Interviewer: A glutamate in one of the target's loops lies where the antibody's heavy and light chains meet. The target is a treble clef zinc finger domain-containing protein from Streptomyces nodosus, possibly just one domain of it.

Its sequence is: MCGRTRSGNSRATPKPGRSLADLFPHVAAIWHPTLNGEVTPADVNPGSNKDRWWLCPRCRRAFLSTPHNRKRAALLCRSCSLS

The starting antibody Fv, numbered sequentially along each chain, is: VH: QVQLQQSGPELVRPGASVKISCKASGYTFTFYNMNWVKQRPGQGLEWIGWIKPAIDFTKYNEKFKGKATLTVDKSSSTAFMQLSSLTSEDSAVYFCATLGKYRFHYWGQGTTVTVSS VL: DIVMTQAAFSNPVTLGTSASISCRSSKSVVHSDGNTLLYWYLQRPGQSPQLLIYRASNRYSGVPDRFSGSGSGTDFALRISRVEAEDVGVYYCGQGLGESFTFGTGTKLELK

Backbone model:
Amino acid sequence: MCGRTRSGNSRATPKPGRSLADLFPHVAAIWHPTLNGEVTPADVNPGSNKDRWWLCPRCRRAFLSTPHNRKRAALLCRSCSLS
Amino acid sequence: QVQLQQSGPELVRPGASVKISCKASGYTFTFYNMNWVKQRPGQGLEWIGWIKPAIDFTKYNEKFKGKATLTVDKSSSTAFMQLSSLTSEDSAVYFCATLGKYRFHYWGQGTTVTVSS
Amino acid sequence: DIVMTQAAFSNPVTLGTSASISCRSSKSVVHSDGNTLLYWYLQRPGQSPQLLIYRASNRYSGVPDRFSGSGSGTDFALRISRVEAEDVGVYYCGQGLGESFTFGTGTKLELK
Repeated sequence: MCGRTRSGNSRATPKPGRSLADLFPHVAAIWHPTLNGEVTPADVNPGSNKDRWWLCPRCRRAFLSTPHNRKRAALLCRSCSLS
Repeated sequence: QVQLQQSGPELVRPGASVKISCKASGYTFTFYNMNWVKQRPGQGLEWIGWIKPAIDFTKYNEKFKGKATLTVDKSSSTAFMQLSSLTSEDSAVYFCATLGKYRFHYWGQGTTVTVSS
Repeated sequence: DIVMTQAAFSNPVTLGTSASISCRSSKSVVHSDGNTLLYWYLQRPGQSPQLLIYRASNRYSGVPDRFSGSGSGTDFALRISRVEAEDVGVYYCGQGLGESFTFGTGTKLELK
């Protein structure tokens, strides 16, 4: 029976169609492809307050932020947002 | 079903350039980086770099900076690698692959590049 | 970068016996979330590599249970019980920590 792991809190796993990737693809687009381990935008809720790595599309540097903040903010890192 | 379909074999002369392609299907192209890997005959696997298609951002193995250039065409879900200033050391099979994700590890069939005078 | 080291050849094995292939990393390949980002691949002659093991010890879908991965931190092993002729090929470890991906040097499994 194929399914999600039962070891974690069910609130930490998005429901089908409700992940960051599903609901906020423009935010998912700046997800850091390697620094988040095996965690992808399909594995996180858009409202998550857990720090994740992103790539700034302007300066191309990795930066930390939460999915919650990224879905509400400009896609740029703090430094590029201020300039 | 995820598939990475690469372009056909290339026979090229020293000093020329070649561009090979990797067409992705069965998943959302912009959500995952695309890796490129070199394998010389009888040799091991050597990571060249990756490209994140959504923002056209690349990371290279230092050995391949100046040799390989990674690009994408998002509208066709296709990744490209251009190899420049070809020498016999560039004769190899080149793979595209999704790597480093949990169970999301898919490989293209490989593209043979032969550099001969 | 993290260097992944393998012996070039396994000891030759007789069909139906077991083989063990080692991989050592120059640094820990454990992500801050606790997951070990170590993978094993088999490349059969003339084919693309295929994933066997992810997270050091988890078999990928469709991989026979005679393949098992073990280890932690920097020292890893792939064990193949009851070796079959179709297991002949080159085994690579790979690591995905940080911004690059690094393959081990490859270990050729040979039959006696």

How do the two fit together?

Designer: Every structure and ranking here is a prediction of the interface, with no experiment behind it. That glutamate, target E38, meets heavy Y102 and light L37, Y39 and R55. Earlier in the same loop, target P33 lies against heavy N33, W50 and K52. Heavy CDR-H2 also reaches target A29 in a helix and target L55 and R60 in strands.

Interviewer: What does heavy F57E, in CDR-H2, do?

Designer: It ranks far worse than the starting design. The phenylalanine packs against target L55 and R60, and with glutamate the antibody has no reliable placement. Pairing with the arginine might look attractive, but a charge is probably a poor substitute for a ring covering leucine.

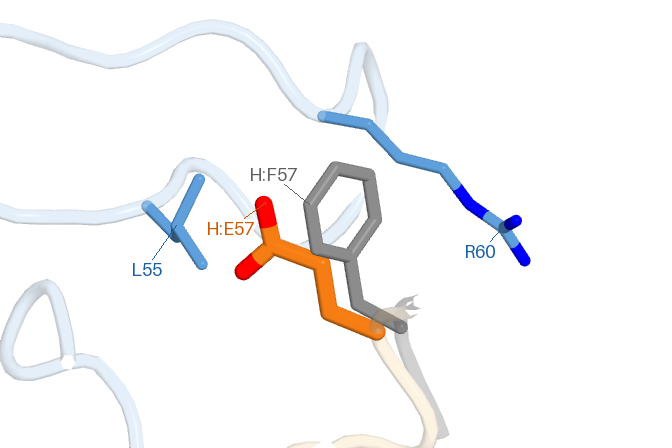
Heavy F57E is laid onto the earlier pose near target L55 and R60, with the old side chain gray, the new one orange and target residues blue. Throughout, dashed lines are the polar contacts of just the one model drawn; some don't hold up in repeat predictions, and the text doesn't count them.

Interviewer: And light L37N, in CDR-L1?

Designer: That mutant ranks worse. Leucine rests on target G37 and E38, while asparagine leaves the pose uncertain. A polar amide may be less suited to lying against the backbone and carbon atoms of that loop.

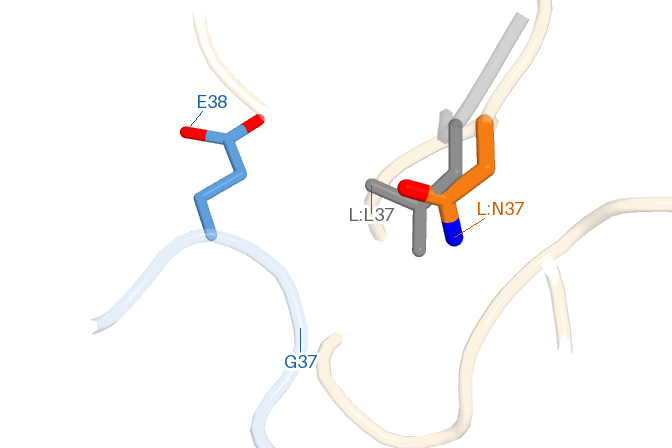
Light L37N is shown with target G37 and E38.

Interviewer: Suppose heavy I55D and F57L come together.

Designer: The pair ranks far worse. Both original residues touch target L55, and the ring also reaches target R60. The mutant has no trustworthy pose. Adding a charge and shrinking the ring could each weaken this nonpolar patch, so I can't divide the blame.

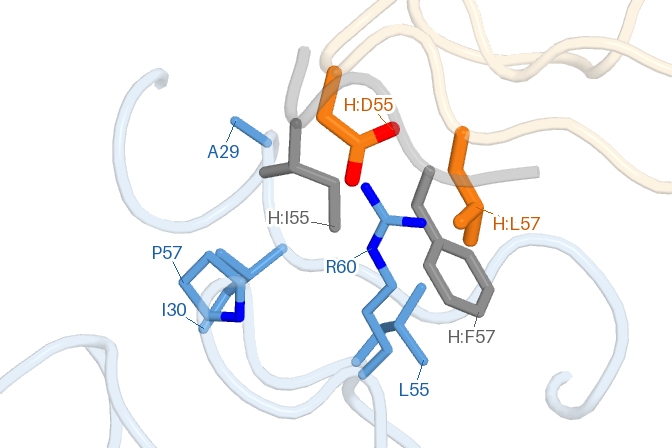
Heavy I55D and F57L are shown with target A29, I30, L55, P57 and R60.

Interviewer: What about larger residues in that loop, heavy A54M with F57W?

Designer: They rank worse. Heavy A54 sits against target A29, and heavy F57 against target L55 and R60. With both enlarged, the model can't settle on an arrangement. Crowding is plausible, though either change could be responsible.

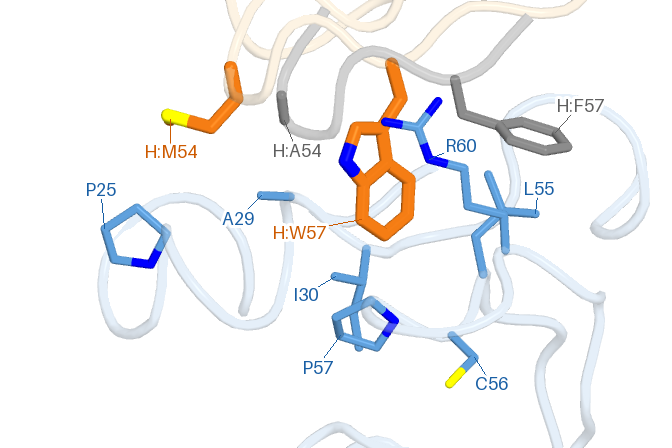
Heavy A54M and F57W are shown with target residues including A29, L55 and R60.

Interviewer: How does light Y39R fare?

Designer: Worse than the start. The tyrosine both hydrogen-bonds to target E38 and packs against it. Arginine could in principle form a salt bridge, but no dependable pose emerges. Light R55 already pairs with that glutamate, so another positive charge may offer little.

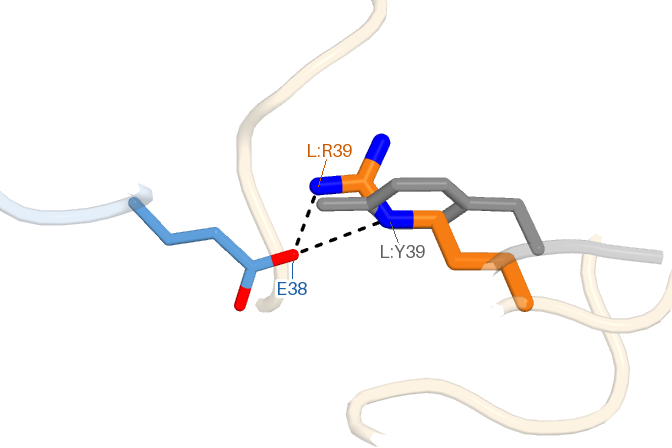
Light Y39R is shown with target E38.

Interviewer: Take heavy Y102K, in CDR-H3, together with light L37S.

Designer: This mutant also ranks worse. Both original side chains lie against target E38, and the leucine touches target G37 too. Afterward the docking is unclear. Losing their packing surface may be the cost, but the two changes aren't separated.

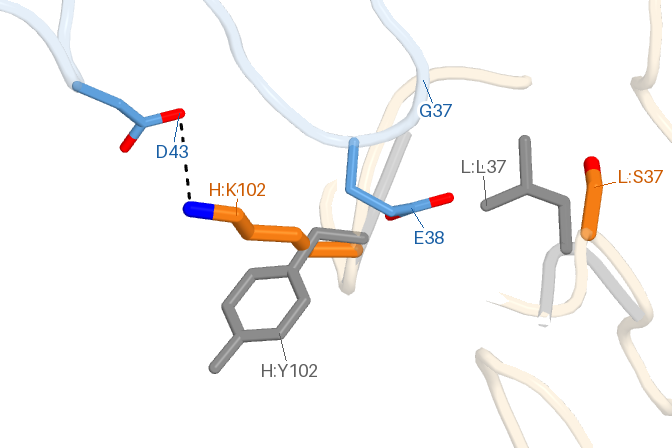
Heavy Y102K and light L37S are shown with target G37, E38 and D43.

Interviewer: What happens with heavy D56G, in CDR-H2?

Designer: It ranks better and becomes the working design. The aspartate only grazes target R60, and glycine makes no lasting contact. The differences are next door: heavy F57 gains contact with target P57, while heavy I55 loses target L55. Glycine allows backbone angles that other residues resist, so it may let the loop reseat the ring.

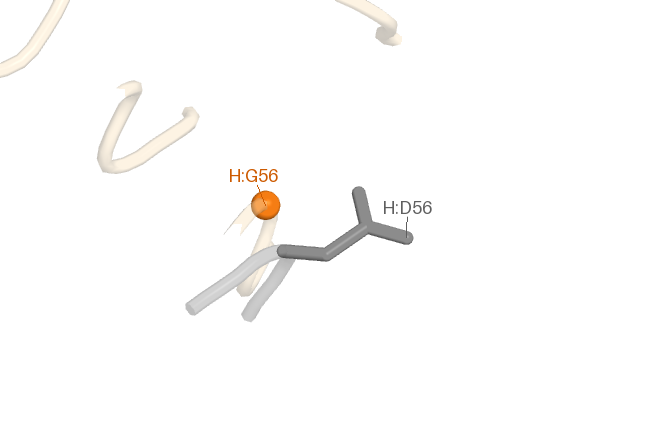
Heavy D56G is shown with no target residue close enough to draw.

Interviewer: With that glycine in place, how does heavy I55K do?

Designer: It ranks far worse than the working design. The isoleucine now just brushes target A29, yet lysine leaves no convincing pose. So slight a contact doesn't explain the drop. Charge may be unwelcome in these nonpolar surroundings, which would also fit the earlier mutant containing aspartate here.

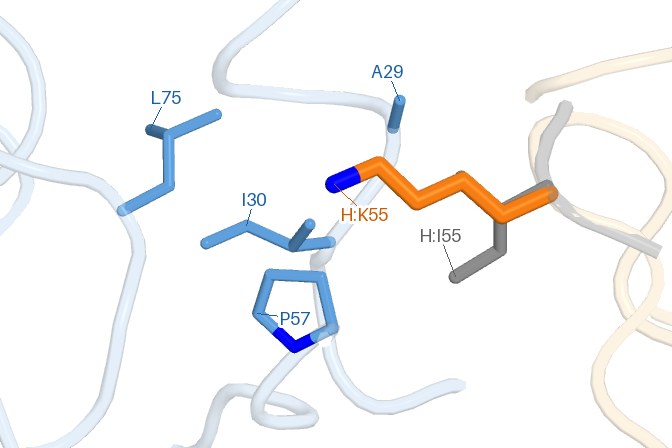
Heavy I55K is laid onto the earlier pose near target A29, I30, P57 and L75.

Interviewer: And heavy N33W, in CDR-H1, with light Y54T, in the framework?

Designer: Together they rank far worse. Heavy N33 packs on target P33, and light Y54 hardly reaches target E38. The mutant can't be placed with confidence. Tryptophan may be too large beside the proline, but the framework change could matter as well.

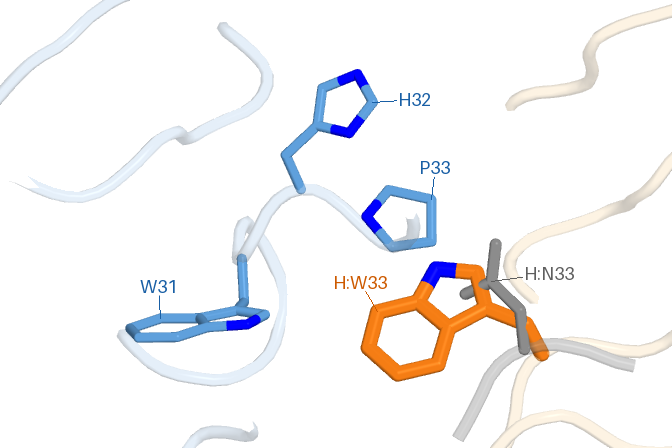
Heavy N33W is shown with target W31, H32 and P33.

Interviewer: What comes of light Y39F?

Designer: A far worse ranking. Phenylalanine keeps the ring but lacks the hydroxyl that hydrogen-bonds to target E38, and the pose becomes unreliable. Since only the hydroxyl is removed, I infer that it matters in this design, probably as a partner for the carboxylate.

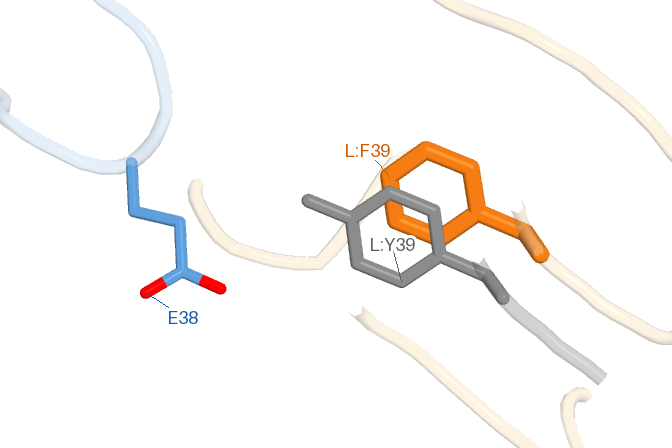
Light Y39F is shown with target E38.

Interviewer: Heavy A54S adds a hydroxyl instead. Where does it rank?

Designer: It ranks worse. Serine keeps alanine's packing on target A29 and even adds a hydrogen bond to that residue's backbone, so the contacts don't explain the loss. Perhaps the bond doesn't repay the cost of taking the hydroxyl out of water.

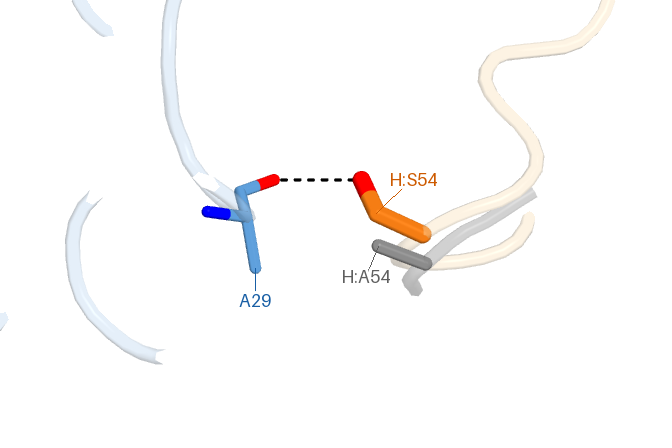
Heavy A54S is shown with target A29.

Interviewer: What does light Y39R do now that heavy G56 is present?

Designer: Here it ranks far worse. Tyrosine's hydrogen bond and packing with target E38 again give way to an unresolved pose. Taken with the phenylalanine mutant, this suggests that the position needs the ring and the hydroxyl together.

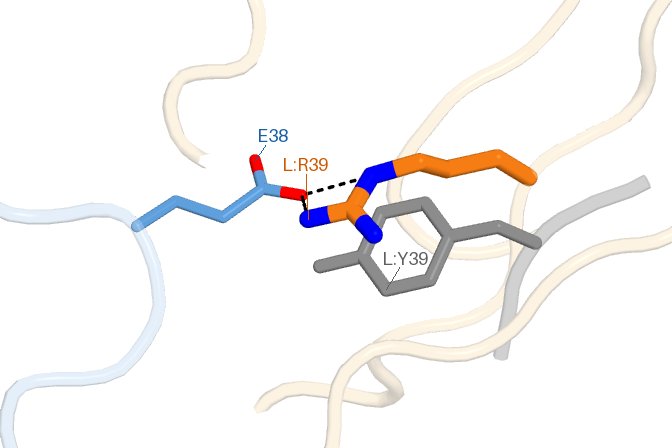
Light Y39R, in the design carrying heavy G56, is shown with target E38.

Interviewer: How about heavy W50S with light L37M?

Designer: That combination ranks far worse. The tryptophan lies against target P33 and the leucine against target E38, and without them no clear docking is predicted. Aromatic rings pack well on proline, so I suspect the lost tryptophan, although nothing here clears the methionine.

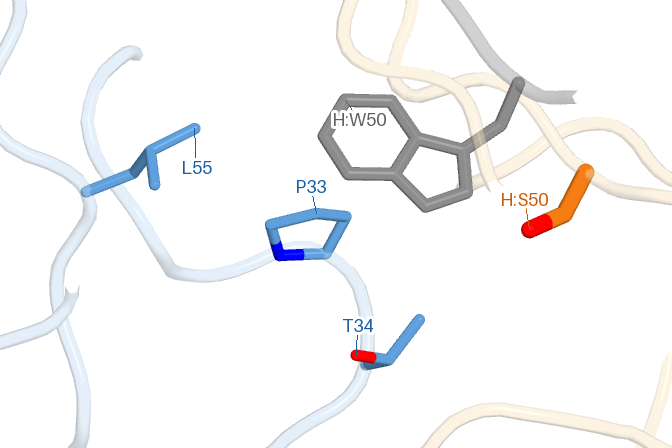
Heavy W50S is shown with target P33, T34 and L55.

Interviewer: And light L97A, in CDR-L3?

Designer: The mutant ranks far worse. The leucine has no regular contact with the target, yet alanine leaves the whole pose in doubt. Direct contacts can't account for that. It may support the loop carrying light G98 and E99, which hydrogen-bond to target T34 and H32 in the starting design.

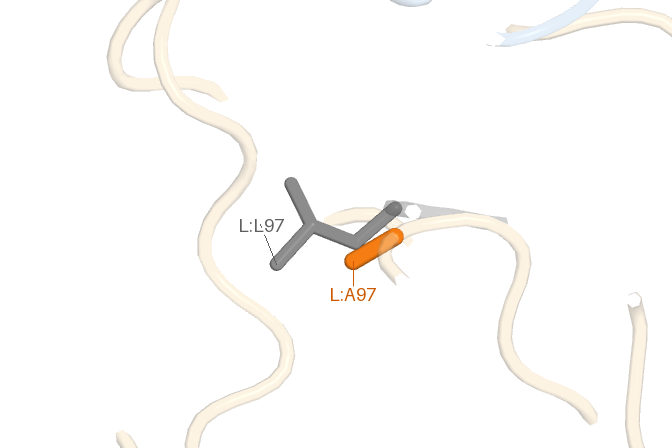
Light L97A is laid onto the earlier pose, with no target residue close enough to draw.

Interviewer: Back in CDR-H2, what does heavy K52L do?

Designer: It ranks better, so it joins heavy G56 in the working design. Lysine hydrogen-bonds to the backbone of target A29 and W31 and touches target I30. Leucine gives those up and packs on target P33. Meanwhile heavy F31 gains contact with target P25 and A28, and heavy I55 recovers target L55. My reading is that a better nonpolar fit across this face outweighs the lost hydrogen bonds.

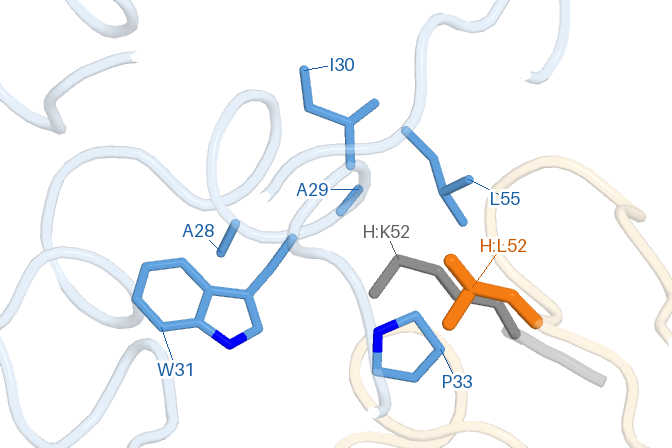
Heavy K52L is shown with target A28, A29, I30, W31, P33 and L55.

Interviewer: What about heavy L99Q, at the base of CDR-H3?

Designer: Its ranking is essentially unchanged, and the working design keeps leucine. The leucine skims target T34, while glutamine skims both target P33 and T34. Neither engages much, which may be why the swap is tolerated.

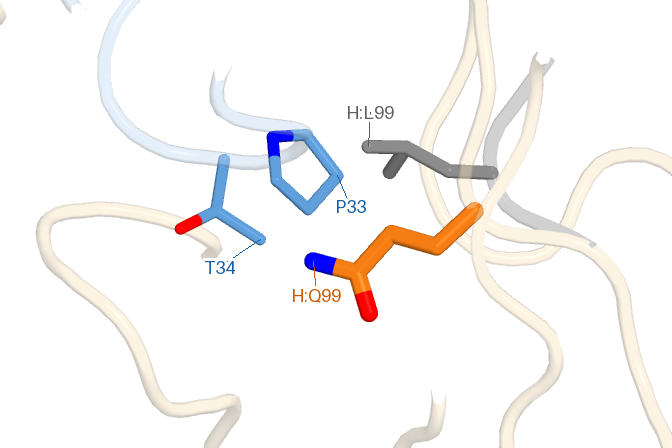
Heavy L99Q is shown with target P33 and T34.

Interviewer: And heavy T30A, in CDR-H1, with heavy G100W, in CDR-H3?

Designer: This mutant ranks better, and both changes are kept. Heavy position 30 makes no steady contact as either threonine or alanine. At heavy position 100, glycine has none either, but tryptophan packs on target T34. That added surface is the likelier explanation, though neither change is assessed alone.

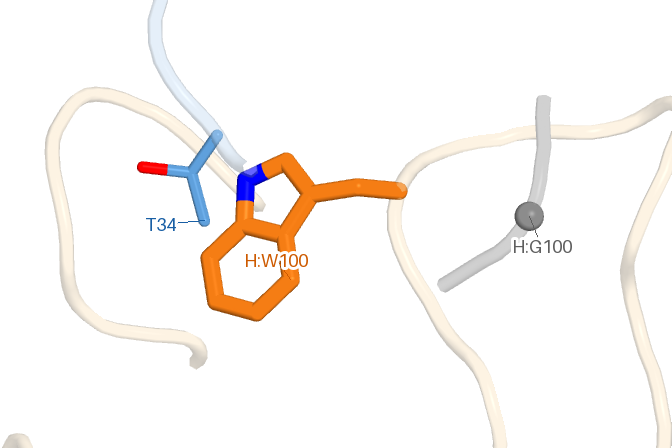
Heavy G100W is shown near target T34, with the old binder laid onto the new pose.

Interviewer: Which design comes out on top overall?

Designer: That one, carrying heavy T30A, K52L, D56G and G100W with the light chain unchanged. It ranks far better than the start, and its interface is predicted with confidence.

Its sequence is: VH: QVQLQQSGPELVRPGASVKISCKASGYTFAFYNMNWVKQRPGQGLEWIGWILPAIGFTKYNEKFKGKATLTVDKSSSTAFMQLSSLTSEDSAVYFCATLWKYRFHYWGQGTTVTVSS VL: DIVMTQAAFSNPVTLGTSASISCRSSKSVVHSDGNTLLYWYLQRPGQSPQLLIYRASNRYSGVPDRFSGSGSGTDFALRISRVEAEDVGVYYCGQGLGESFTFGTGTKLELK

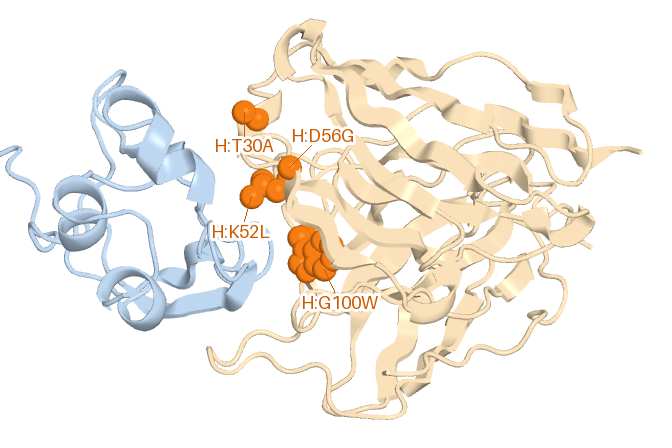
The whole final complex shows the target in pale blue and the binder in pale orange, with side chains that differ from the start as orange spheres.

Interviewer: So what does this target want from a binder?

Designer: The predictions favor nonpolar cover on the helical face and strands. Heavy F31 lies across target A21, P25, A28 and A29, and small heavy A54 fits against target A29. Heavy I55 and F57 share target L55, with the ring extending to target C56, P57 and R60 and a glycine between them. Target P33 and T34 take aromatic and aliphatic packing from heavy W50, L52 and W100, with heavy N33 alongside.

The rest of the loop favors polar partners. Light G98 and E99 hydrogen-bond to target T34 and H32. Heavy K101, Y102 and R103 hydrogen-bond along target G37 to V39, and the arginine forms a salt bridge with target D43. In the final model, heavy CDR-H3 holds target E38, and the starting contacts from light L37 and Y39 no longer appear. Still, every mutant replacing either ranks worse in the earlier designs, so I would keep both, along with light L97.

The predictions argue against charge at heavy 55 or 57, serine at heavy 54 and arginine at light 39. They also warn against judging a change by one possible salt bridge or hydrogen bond, since fit and loop shape seem to count for as much here.